Recognition of aminopeptidase N by a helical minibinder

The target is aminopeptidase N from Neisseria gonorrhoeae, and the sequence used may represent a single domain. Its site is a mostly helical surface of aliphatic, aromatic and polar side chains.

Target sequence: MLDTLAVRFLPKWHELNRQAAKQENQSYEYSPETAGWRTLRNVCRAFVLRADPAHIETVAEKYGEMAQNMTHEWGILSAVNGNESDTRNCLLAQFADKFSDDALVMDKYFALIGSSRRSDTLQQVQTALQHPKFSLENPNKARSLIGSFSRNVPHFHAQDGSGYRFIADKVIEIDRFNPQVAARLVQAFNLCNKLEPHRKTW

The starting binder, 74 residues long: GRRNSLRKLAFDILKEIFREFPEEFYSEEGKEFLETFLKALKFILSDEQVEEFKEFFEDFFDYDDFEDYFKRYF

Modelled complex:
Amino acid sequence: MLDTLAVRFLPKWHELNRQAAKQENQSYEYSPETAGWRTLRNVCRAFVLRADPAHIETVAEKYGEMAQNMTHEWGILSAVNGNESDTRNCLLAQFADKFSDDALVMDKYFALIGSSRRSDTLQQVQTALQHPKFSLENPNKARSLIGSFSRNVPHFHAQDGSGYRFIADKVIEIDRFNPQVAARLVQAFNLCNKLEPHRKTW
Amino acid sequence: GRRNSLRKLAFDILKEIFREFPEEFYSEEGKEFLETFLKALKFILSDEQVEEFKEFFEDFFDYDDFEDYFKRYF
């Protein structure tokens, strides 16, 4: 699985990350090639963090140097999003505070919360429902938080059924405001019908 | 040049990963990861390297749905 890849190739992830960083620093900032090297750098960072979770402290230490704009911040935060540490929570909170008046950036923040592979993601999603900048009546916010969670395979398909019950409850609530958004969320259960029968008891 | 040498290093690492663990990329998590790789590769590989990677990929994967994903990026 991806954890096996992270551990097996850890020295290569570090080497590729260093080479991608050199290319990014030497390339024009807004070229497609620079974006490619930055993306590869963030992929390597994500794998290093899977094999060595404590490495997030190094990422946080260098965050200001690497995070020159919102796009750079988004890439780094996506890479650390699954880390179980409080450092990850702090980095995401700083991002949300910094861009709190930008509705499109807040959509990205809620998507990070919803898509995280952290063990407590459902709890964090439920807490995010109470965020001052979140509204279930806003279709972009519903897609960002609830939609992202519906695509979060480990948590949506959790064997205790908690992901299914949560999404089913939100479909009912959203249907009152945005039947189209609710209909798209219902489509997430199509994979459930192809899974083991006990997952259908939702 | 120097860029070509670095691109070859990145490409060789990626080929080694796919050669050893092709089945890891059939899951939804693995597919998402592969799409991110393909987006990065699209901007950093030469046309010749893209074609070599496509041929390598076809040798290790035997399904048409994956070909559709590959076409989106190359």
């Amino acid at each position: 699985m991806l954890d096996t890849l992270a551990v097996r190739f850890l020295p290569k992830w570090h080497e590729l990350n260093r080479q991608a960083a050199k290319q990014e620093n030497q390339s024009y900032e807004y070229s497609p090639e620079t974006a490619g090297w930055r993306t590869l750098r963030n992929v390597c960072r994500a794998f290093v963090l899977r094999a060595d979770p404590a490495h997030i402290e190094t990422v946080a230490e260098k965050y200001g140097e690497m995070a020159q704009n919102m796009t750079h911040e988004w890439g780094i935060l996506s890479a650390v999003n699954g880390n179980e540490s409080d450092t990850r929570n702090c980095l995401l909170a700083q991002f949300a505070d910094k861009f709190s008046d930008d509705a499109l950036v807040m959509d990205k923040y809620f998507a990070l919360i919803g898509s995280s592979r952290r063990s407590d993601t459902l709890q964090q999603v439920q807490t995010a429902l109470q965020h001052p900048k979140f509204s279930l009546e806003n279709p972009n916010k519903a897609r960002s938080l609830i939609g992202s969670f519906s695509r979060n395979v480990p948590h949506f398909h959790a064997q205790d059924g908690s992901g299914y019950r949560f999404i089913a409850d939100k479909v009912i609530e959203i249907d009152r405001f945005n039947p189209q958004v609710a209909a798209r969320l219902v489509q997430a259960f199509n994979l459930c019908n192809k899974l083991e029968p006990h997952r259908k008891t939702w | 040049g120097r860029r070509n040498s670095l691109r070859k290093l990145a490409f060789d690492i990626l080929k080694e990963i796919f050669r050893e663990f092709p089945e890891e990329f059939y899951s939804e998590e693995g597919k998402e990861f592969l799409e991110t790789f393909l987006k990065a590769l699209k901007f950093i590989l030469s046309d010749e390297q893209v074609e070599e990677f496509k041929e390598f990929f076809e040798d290790f994967f035997d399904y048409d749905d994956f070909e559709d994903y590959f076409k989106r990026y190359f």

All structures and binding effects described here are computed, not measured. Each design is made from, and compared with, the best one so far, called the current lead.

The first design is E16Y/E29M. Binder E16 lies against target F9 and forms a salt bridge with K12, while binder E29 touches target L2 and pairs with R50. There is reason to expect that E16Y/E29M makes binding much weaker. No reliable bound structure emerges. The loss of both charge pairs is a plausible cause, though the effects of the substitutions cannot be separated.

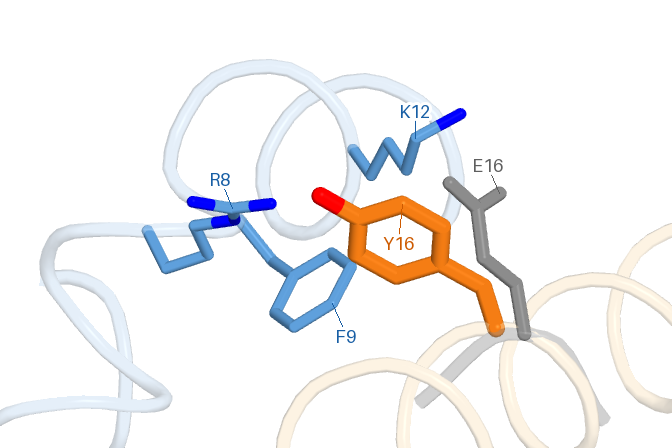
E16Y, laid onto the earlier pose near target R8, F9 and K12, with the old side chain gray, the new one orange and target residues blue. Throughout, dashed lines are the polar contacts of just the one model drawn; the text follows the consensus of the predictions, so the two can differ.

F33S replaces a binder ring that rests on target L2, W13, V43 and F47. The variant's predicted binding is weaker than that of the current lead. Its placement on the target is uncertain, but serine is probably too small and polar to cover this hydrophobic patch.

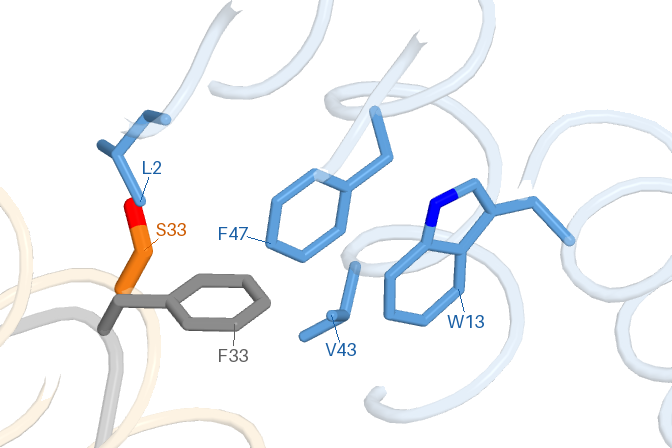
F33S with target L2, W13, V43 and F47.

L9M/F43L changes binder L9, which touches target E15 and Q19, and binder F43, which covers target P32 and G36. It would seem that the pair leaves predicted affinity higher, and it becomes the current lead. The methionine meets target E15 and L16, while the leucine keeps the ring's partners and adds target A35. Elsewhere, binder E24 gains target L5, binder I44 gains target E33, and binder F33 loses target L2. Either new side chain may fit its helical surface more closely.

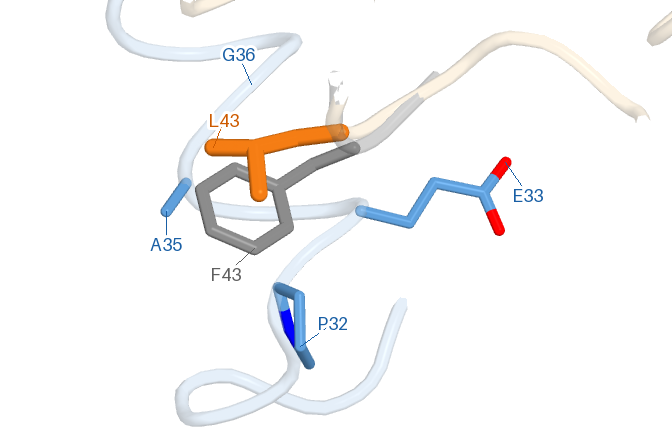
F43L with target P32, E33, A35 and G36.

E16V/F33W alters binder E16, beside target F9 and paired with K12, and binder F33, now on target W13, V43 and F47. With both applied, binding is predicted to be greatly reduced. The complex cannot be modelled with confidence. Valine cannot form the salt bridge and tryptophan may be too bulky, so either could be responsible.

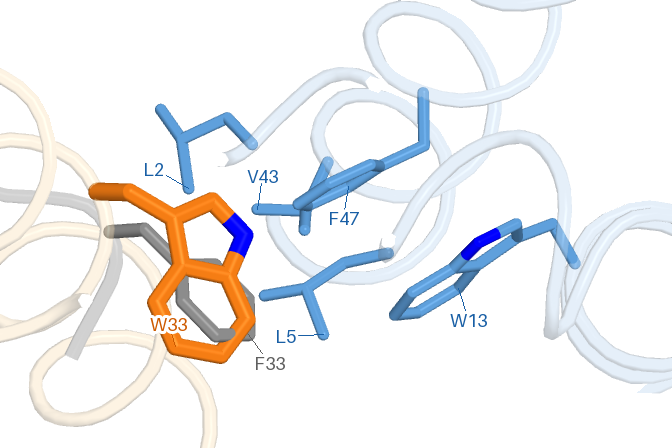
F33W with target L2, L5, W13, V43 and F47.

Consider L6V, which shortens a binder side chain lying against target Q19, Q23 and W37. It is predicted to help binding and is carried forward. Valine keeps the same partners. Binder R2 gains a hydrogen bond to target Q19, although it also nears the like-charged target K22. Binder R3 settles against target Q23, and binder I44 loses target E33. The smaller residue may let the start of the binder's first helix sit more snugly.

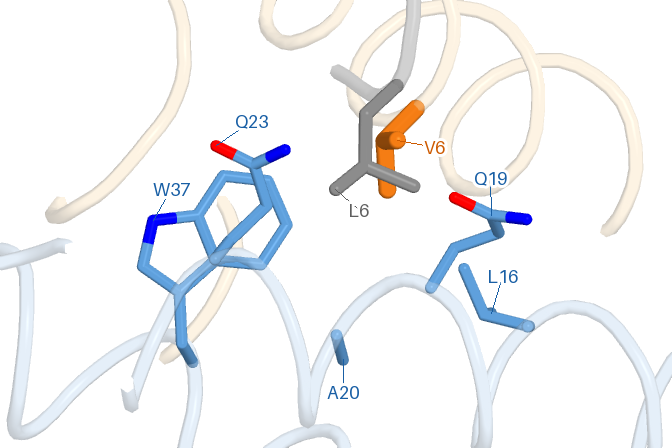
L6V with target L16, Q19, A20, Q23 and W37.

I17V trims a binder isoleucine nestled among target L5, F9 and W13. There is reason to expect that it makes binding much weaker. Valine retains target L5 and F9 but misses W13 in this model. Binder R2 and R3 lose hydrogen bonds to target Q19 and S27, and binder E24 leaves target L5. The likely cost is an underfilled hydrophobic pocket.

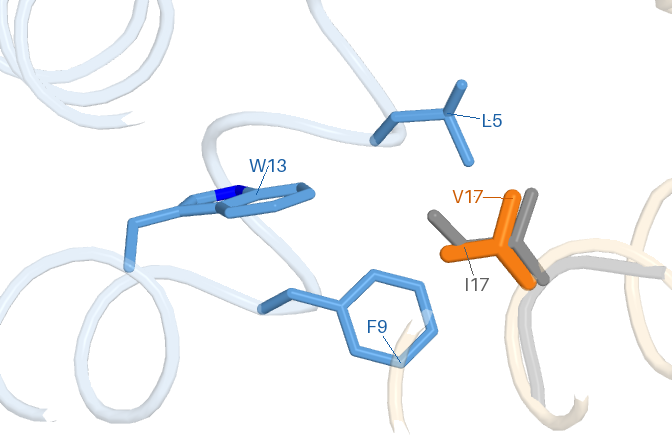
I17V with target L5, F9 and W13.

R3Q/E16D changes two charged residues. Binder R3 hydrogen-bonds to target Q23 and S27 and pairs with target E33, while binder E16 meets target F9 and K12. The variant's computed binding is on par with that of the current lead, which is retained. Glutamine keeps only target Q23, whereas aspartate preserves both the packing and the salt bridge of the glutamate. This suggests that the arginine's charge is dispensable and that position 16 accepts a shorter acid.

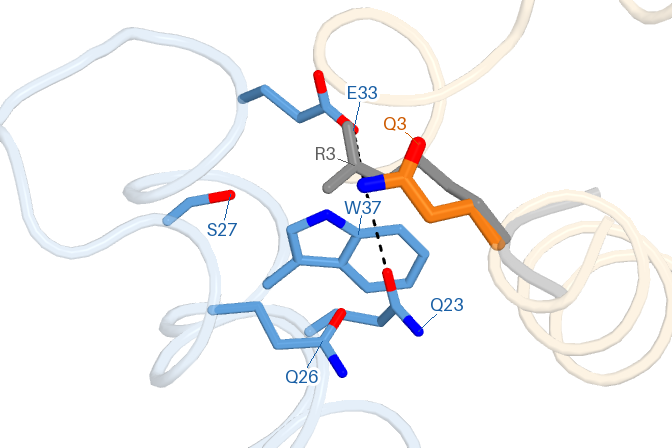
R3Q with target Q23, Q26, S27, E33 and W37.

I17K/E24R puts positive charges in place of binder I17, among target L5, F9 and W13, and binder E24, which touches target M1 and L5 and hydrogen-bonds to the backbone of L2. It would seem that the pair leaves predicted affinity far lower. No dependable pose is found. Burying lysine among nonpolar residues is probably costly, and the charge reversal may add to the penalty.

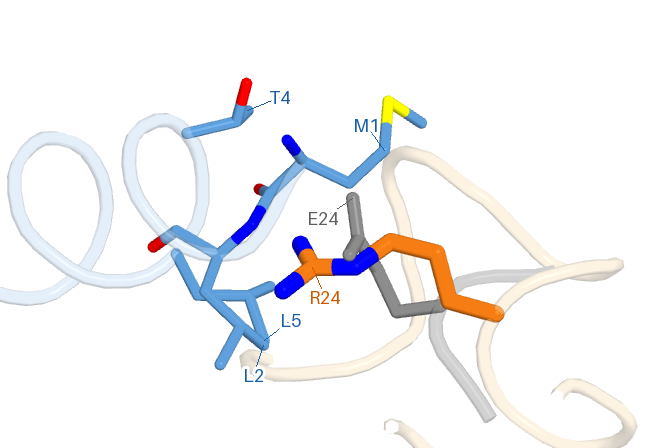
E24R, laid onto the earlier pose near target M1, L2, T4 and L5.

I17L exchanges the binder isoleucine on target L5, F9 and W13 for its isomer. With I17L applied, modelled binding is sharply reduced. Leucine touches the same residues, so the contacts alone do not explain the loss. Taken with the valine result, it suggests that both volume and branching matter here.

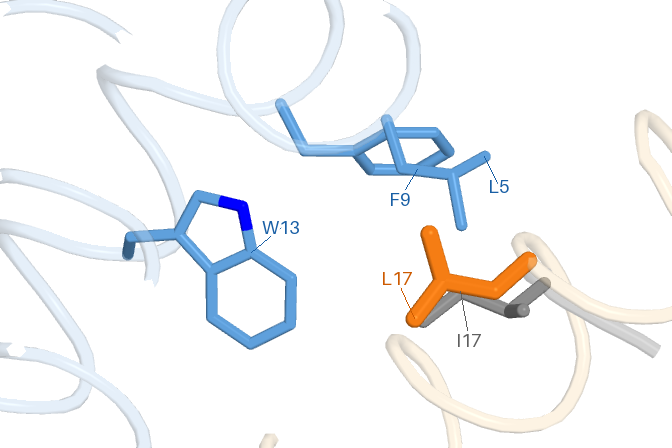
I17L with target L5, F9 and W13.

Consider S46P/D65I, which changes a binder loop residue and a residue in the fifth helix, neither in steady contact with the target. The pair is predicted to help binding and joins the current lead. The new residues also make no lasting contact. Binder F37 gains target L16, while binder R2 loses its bond to target Q19 and binder T36 leaves target V43. The benefit is presumably indirect, perhaps through a stiffer loop or altered internal packing, and cannot be assigned to either substitution.

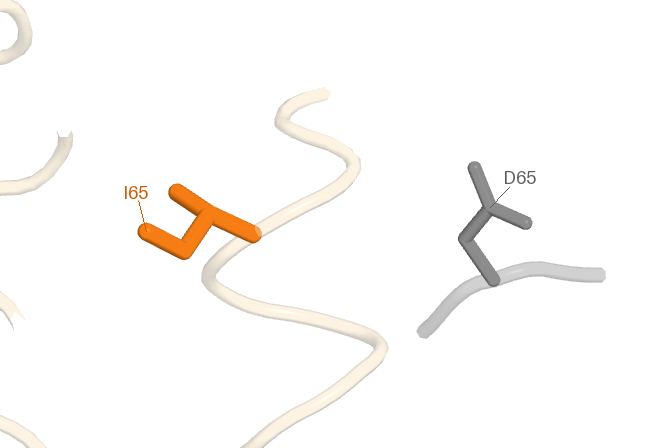
D65I, with the old binder laid onto the new pose and no target residue close enough to draw.

R2H/S5R changes binder R2, which only grazes target Q19 and Q23, and binder S5, which has no regular partner. There is reason to expect that it makes binding neither stronger nor weaker, and it is not kept. Histidine hydrogen-bonds to target Q19, the new arginine stays free, and binder R3 gains target W37. A hydrogen bond at the rim may offer little over one to water.

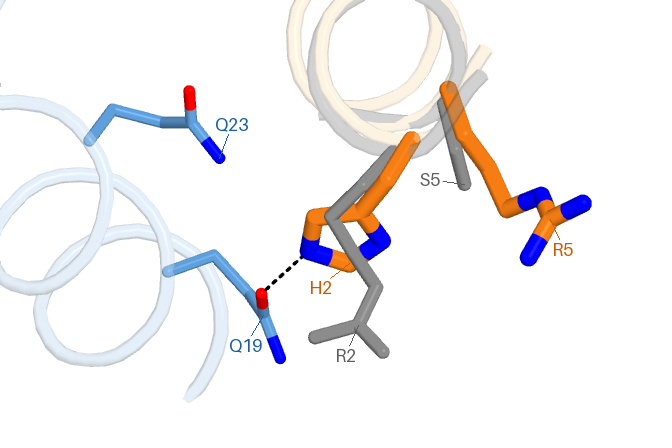
R2H/S5R with target Q19 and Q23.

I13L/F18M alters binder I13, which lies on target K12, W13 and L16, and binder F18, which makes no steady target contact. The variant's predicted binding is far weaker than that of the current lead. Leucine trades target L16 for F9, and methionine remains off the interface. Binder F37 and A40 lose target L16 and G36, respectively. Either the shifted packing or a disturbance within the binder could account for the decline.

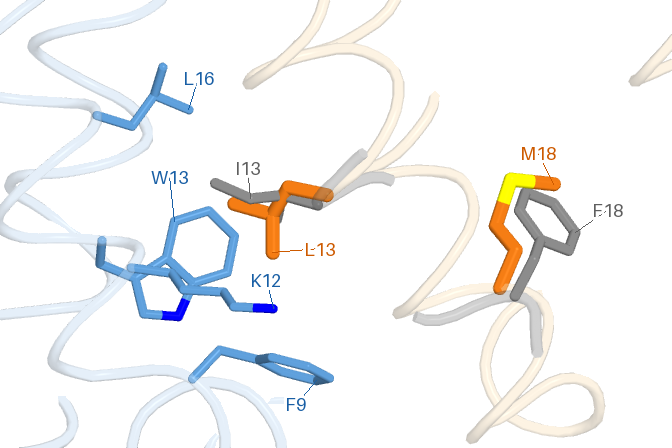
I13L/F18M with target F9, K12, W13 and L16.

A10L/E20Y replaces binder A10, which faces target L16, and binder E20, which pairs with target R8. It would seem that these substitutions leave computed affinity much lower. Leucine reaches target L16 and L40, but tyrosine finds no stable partner, and binder F33, F37 and A40 lose target W13, L16 and G36, respectively. The larger leucine may prop the surfaces apart, and the missing salt bridge may also count.

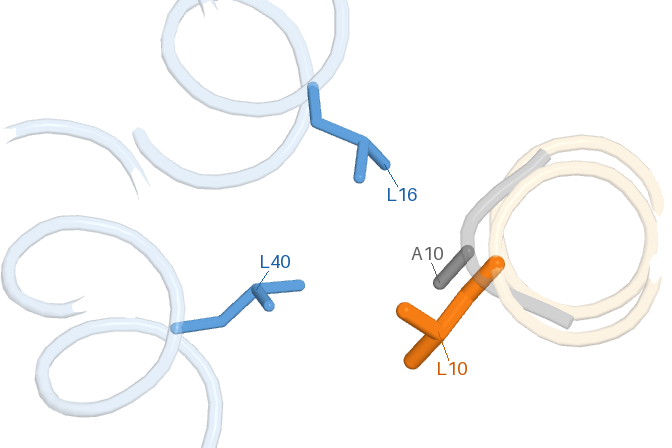
A10L with target L16 and L40.

E29D/F33Y shortens the binder acid that meets target L2 and R50 and adds a hydroxyl to the ring on target W13, V43 and F47. With both applied, binding is expected to be reduced. Aspartate keeps the packing and the salt bridge. Tyrosine holds target F47 but moves from W13 and V43 to L2 and A46. The displaced ring is the likelier cause, though it is not tested alone.

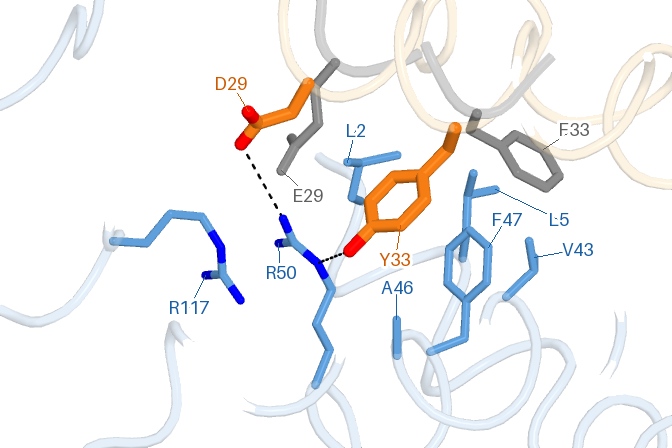
E29D/F33Y with target L2, L5, V43, A46, F47, R50 and R117.

Consider I13L by itself, again replacing the binder isoleucine on target K12, W13 and L16. It does not appreciably change predicted binding, and the current lead stands. Leucine once more exchanges target L16 for F9. The large loss with I13L/F18M therefore points to F18M, at least in that combination. Binder F18 may support the fold behind the interface.

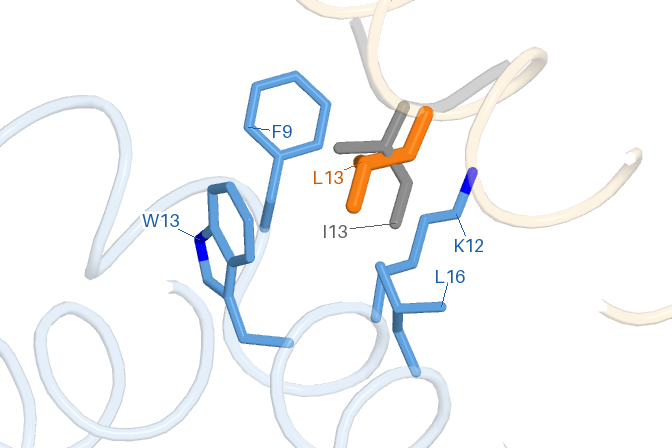
I13L with target F9, K12, W13 and L16.

I17V/F33S shrinks binder I17, on target L5, F9 and W13, and binder F33, on target W13, V43 and F47. There is reason to expect that it makes binding much weaker. Serine only brushes target L2 and F47. Valine reaches all the isoleucine's partners this time, so its drawback may be looser packing more than any one lost contact. Each substitution was also unfavorable alone.

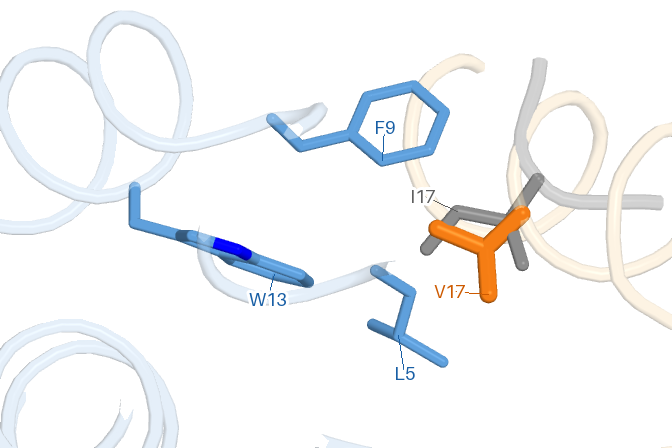
I17V with target L5, F9 and W13.

R3N/A10L changes binder R3, engaged with target Q23, S27 and E33, and binder A10, against target L16. The variant's modelled binding is far weaker than that of the current lead. Asparagine scarcely reaches target Q23 and Q26. Leucine adds target W37, but binder I13, E24 and F37 lose target W13, L5 and L16, respectively. Both designs containing A10L fare badly, which suggests crowding, although neither isolates it.

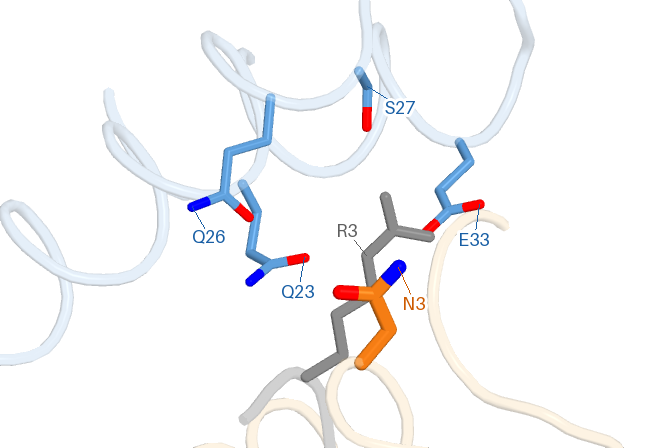
R3N with target Q23, Q26, S27 and E33.

I44L moves the branch point of a binder side chain resting on target E33, G36 and W37. It would seem that I44L leaves predicted affinity lower. Leucine keeps those partners, while binder A40 loses target G36 and binder R3 gains target W37. These shifts explain little, but isoleucine may better fit the shallow surface around the glycine.

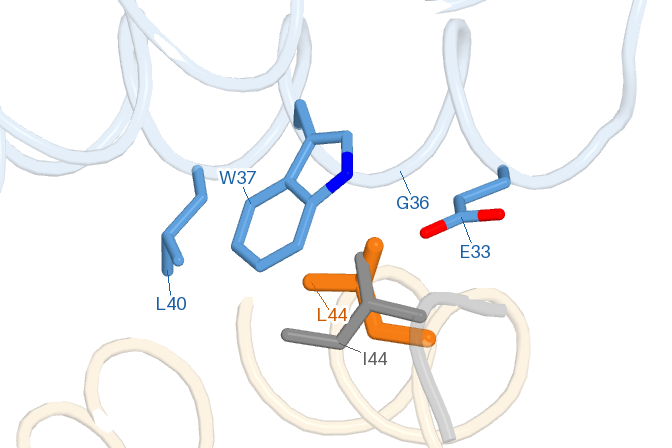
I44L with target E33, G36, W37 and L40.

The best design overall carries L6V/L9M/F43L/S46P/D65I. It is predicted to bind far better than the starting binder, and its interface is modelled with confidence.

Final sequence: GRRNSVRKMAFDILKEIFREFPEEFYSEEGKEFLETFLKALKLILPDEQVEEFKEFFEDFFDYDIFEDYFKRYF

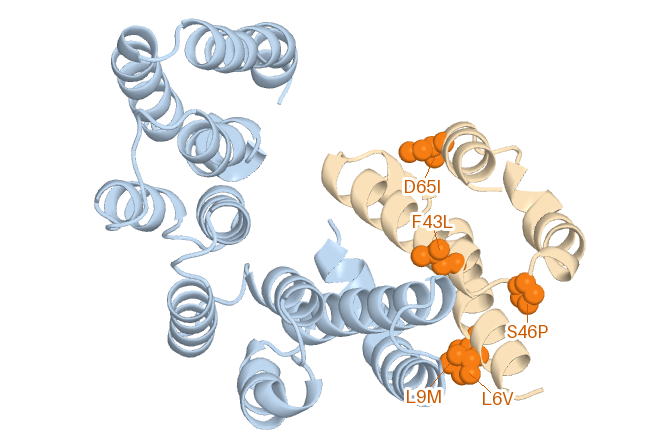
The final complex, with the target pale blue, the binder pale orange and side chains that differ from the start as orange spheres.

The predictions favor a closely fitted hydrophobic center around target W13. Binder position 17 prefers isoleucine against target L5, F9 and W13, and position 33 does best with phenylalanine against target W13, V43 and F47. Binder position 13 accepts isoleucine or leucine, whereas position 44 prefers isoleucine. Valine is favored at binder position 6, as are M9 with L43 and, away from the interface, P46 with I65. Binder F21, F37 and A40 also pack against the target but are not varied.

Around this center, the favored designs pair binder E16, E20 and E29 with target K12, R8 and R50, and binder R3 and R7 with target E33, although no salt bridge is tested alone. Binder positions 2, 3 and 5 appear to tolerate some polar replacements. The predictions argue against shrinking, reshaping or charging binder I17 and against a small polar residue in place of F33. Less directly, they discourage a larger ring at binder position 33, added bulk at A10, removal of the flanking acids and replacement of F18.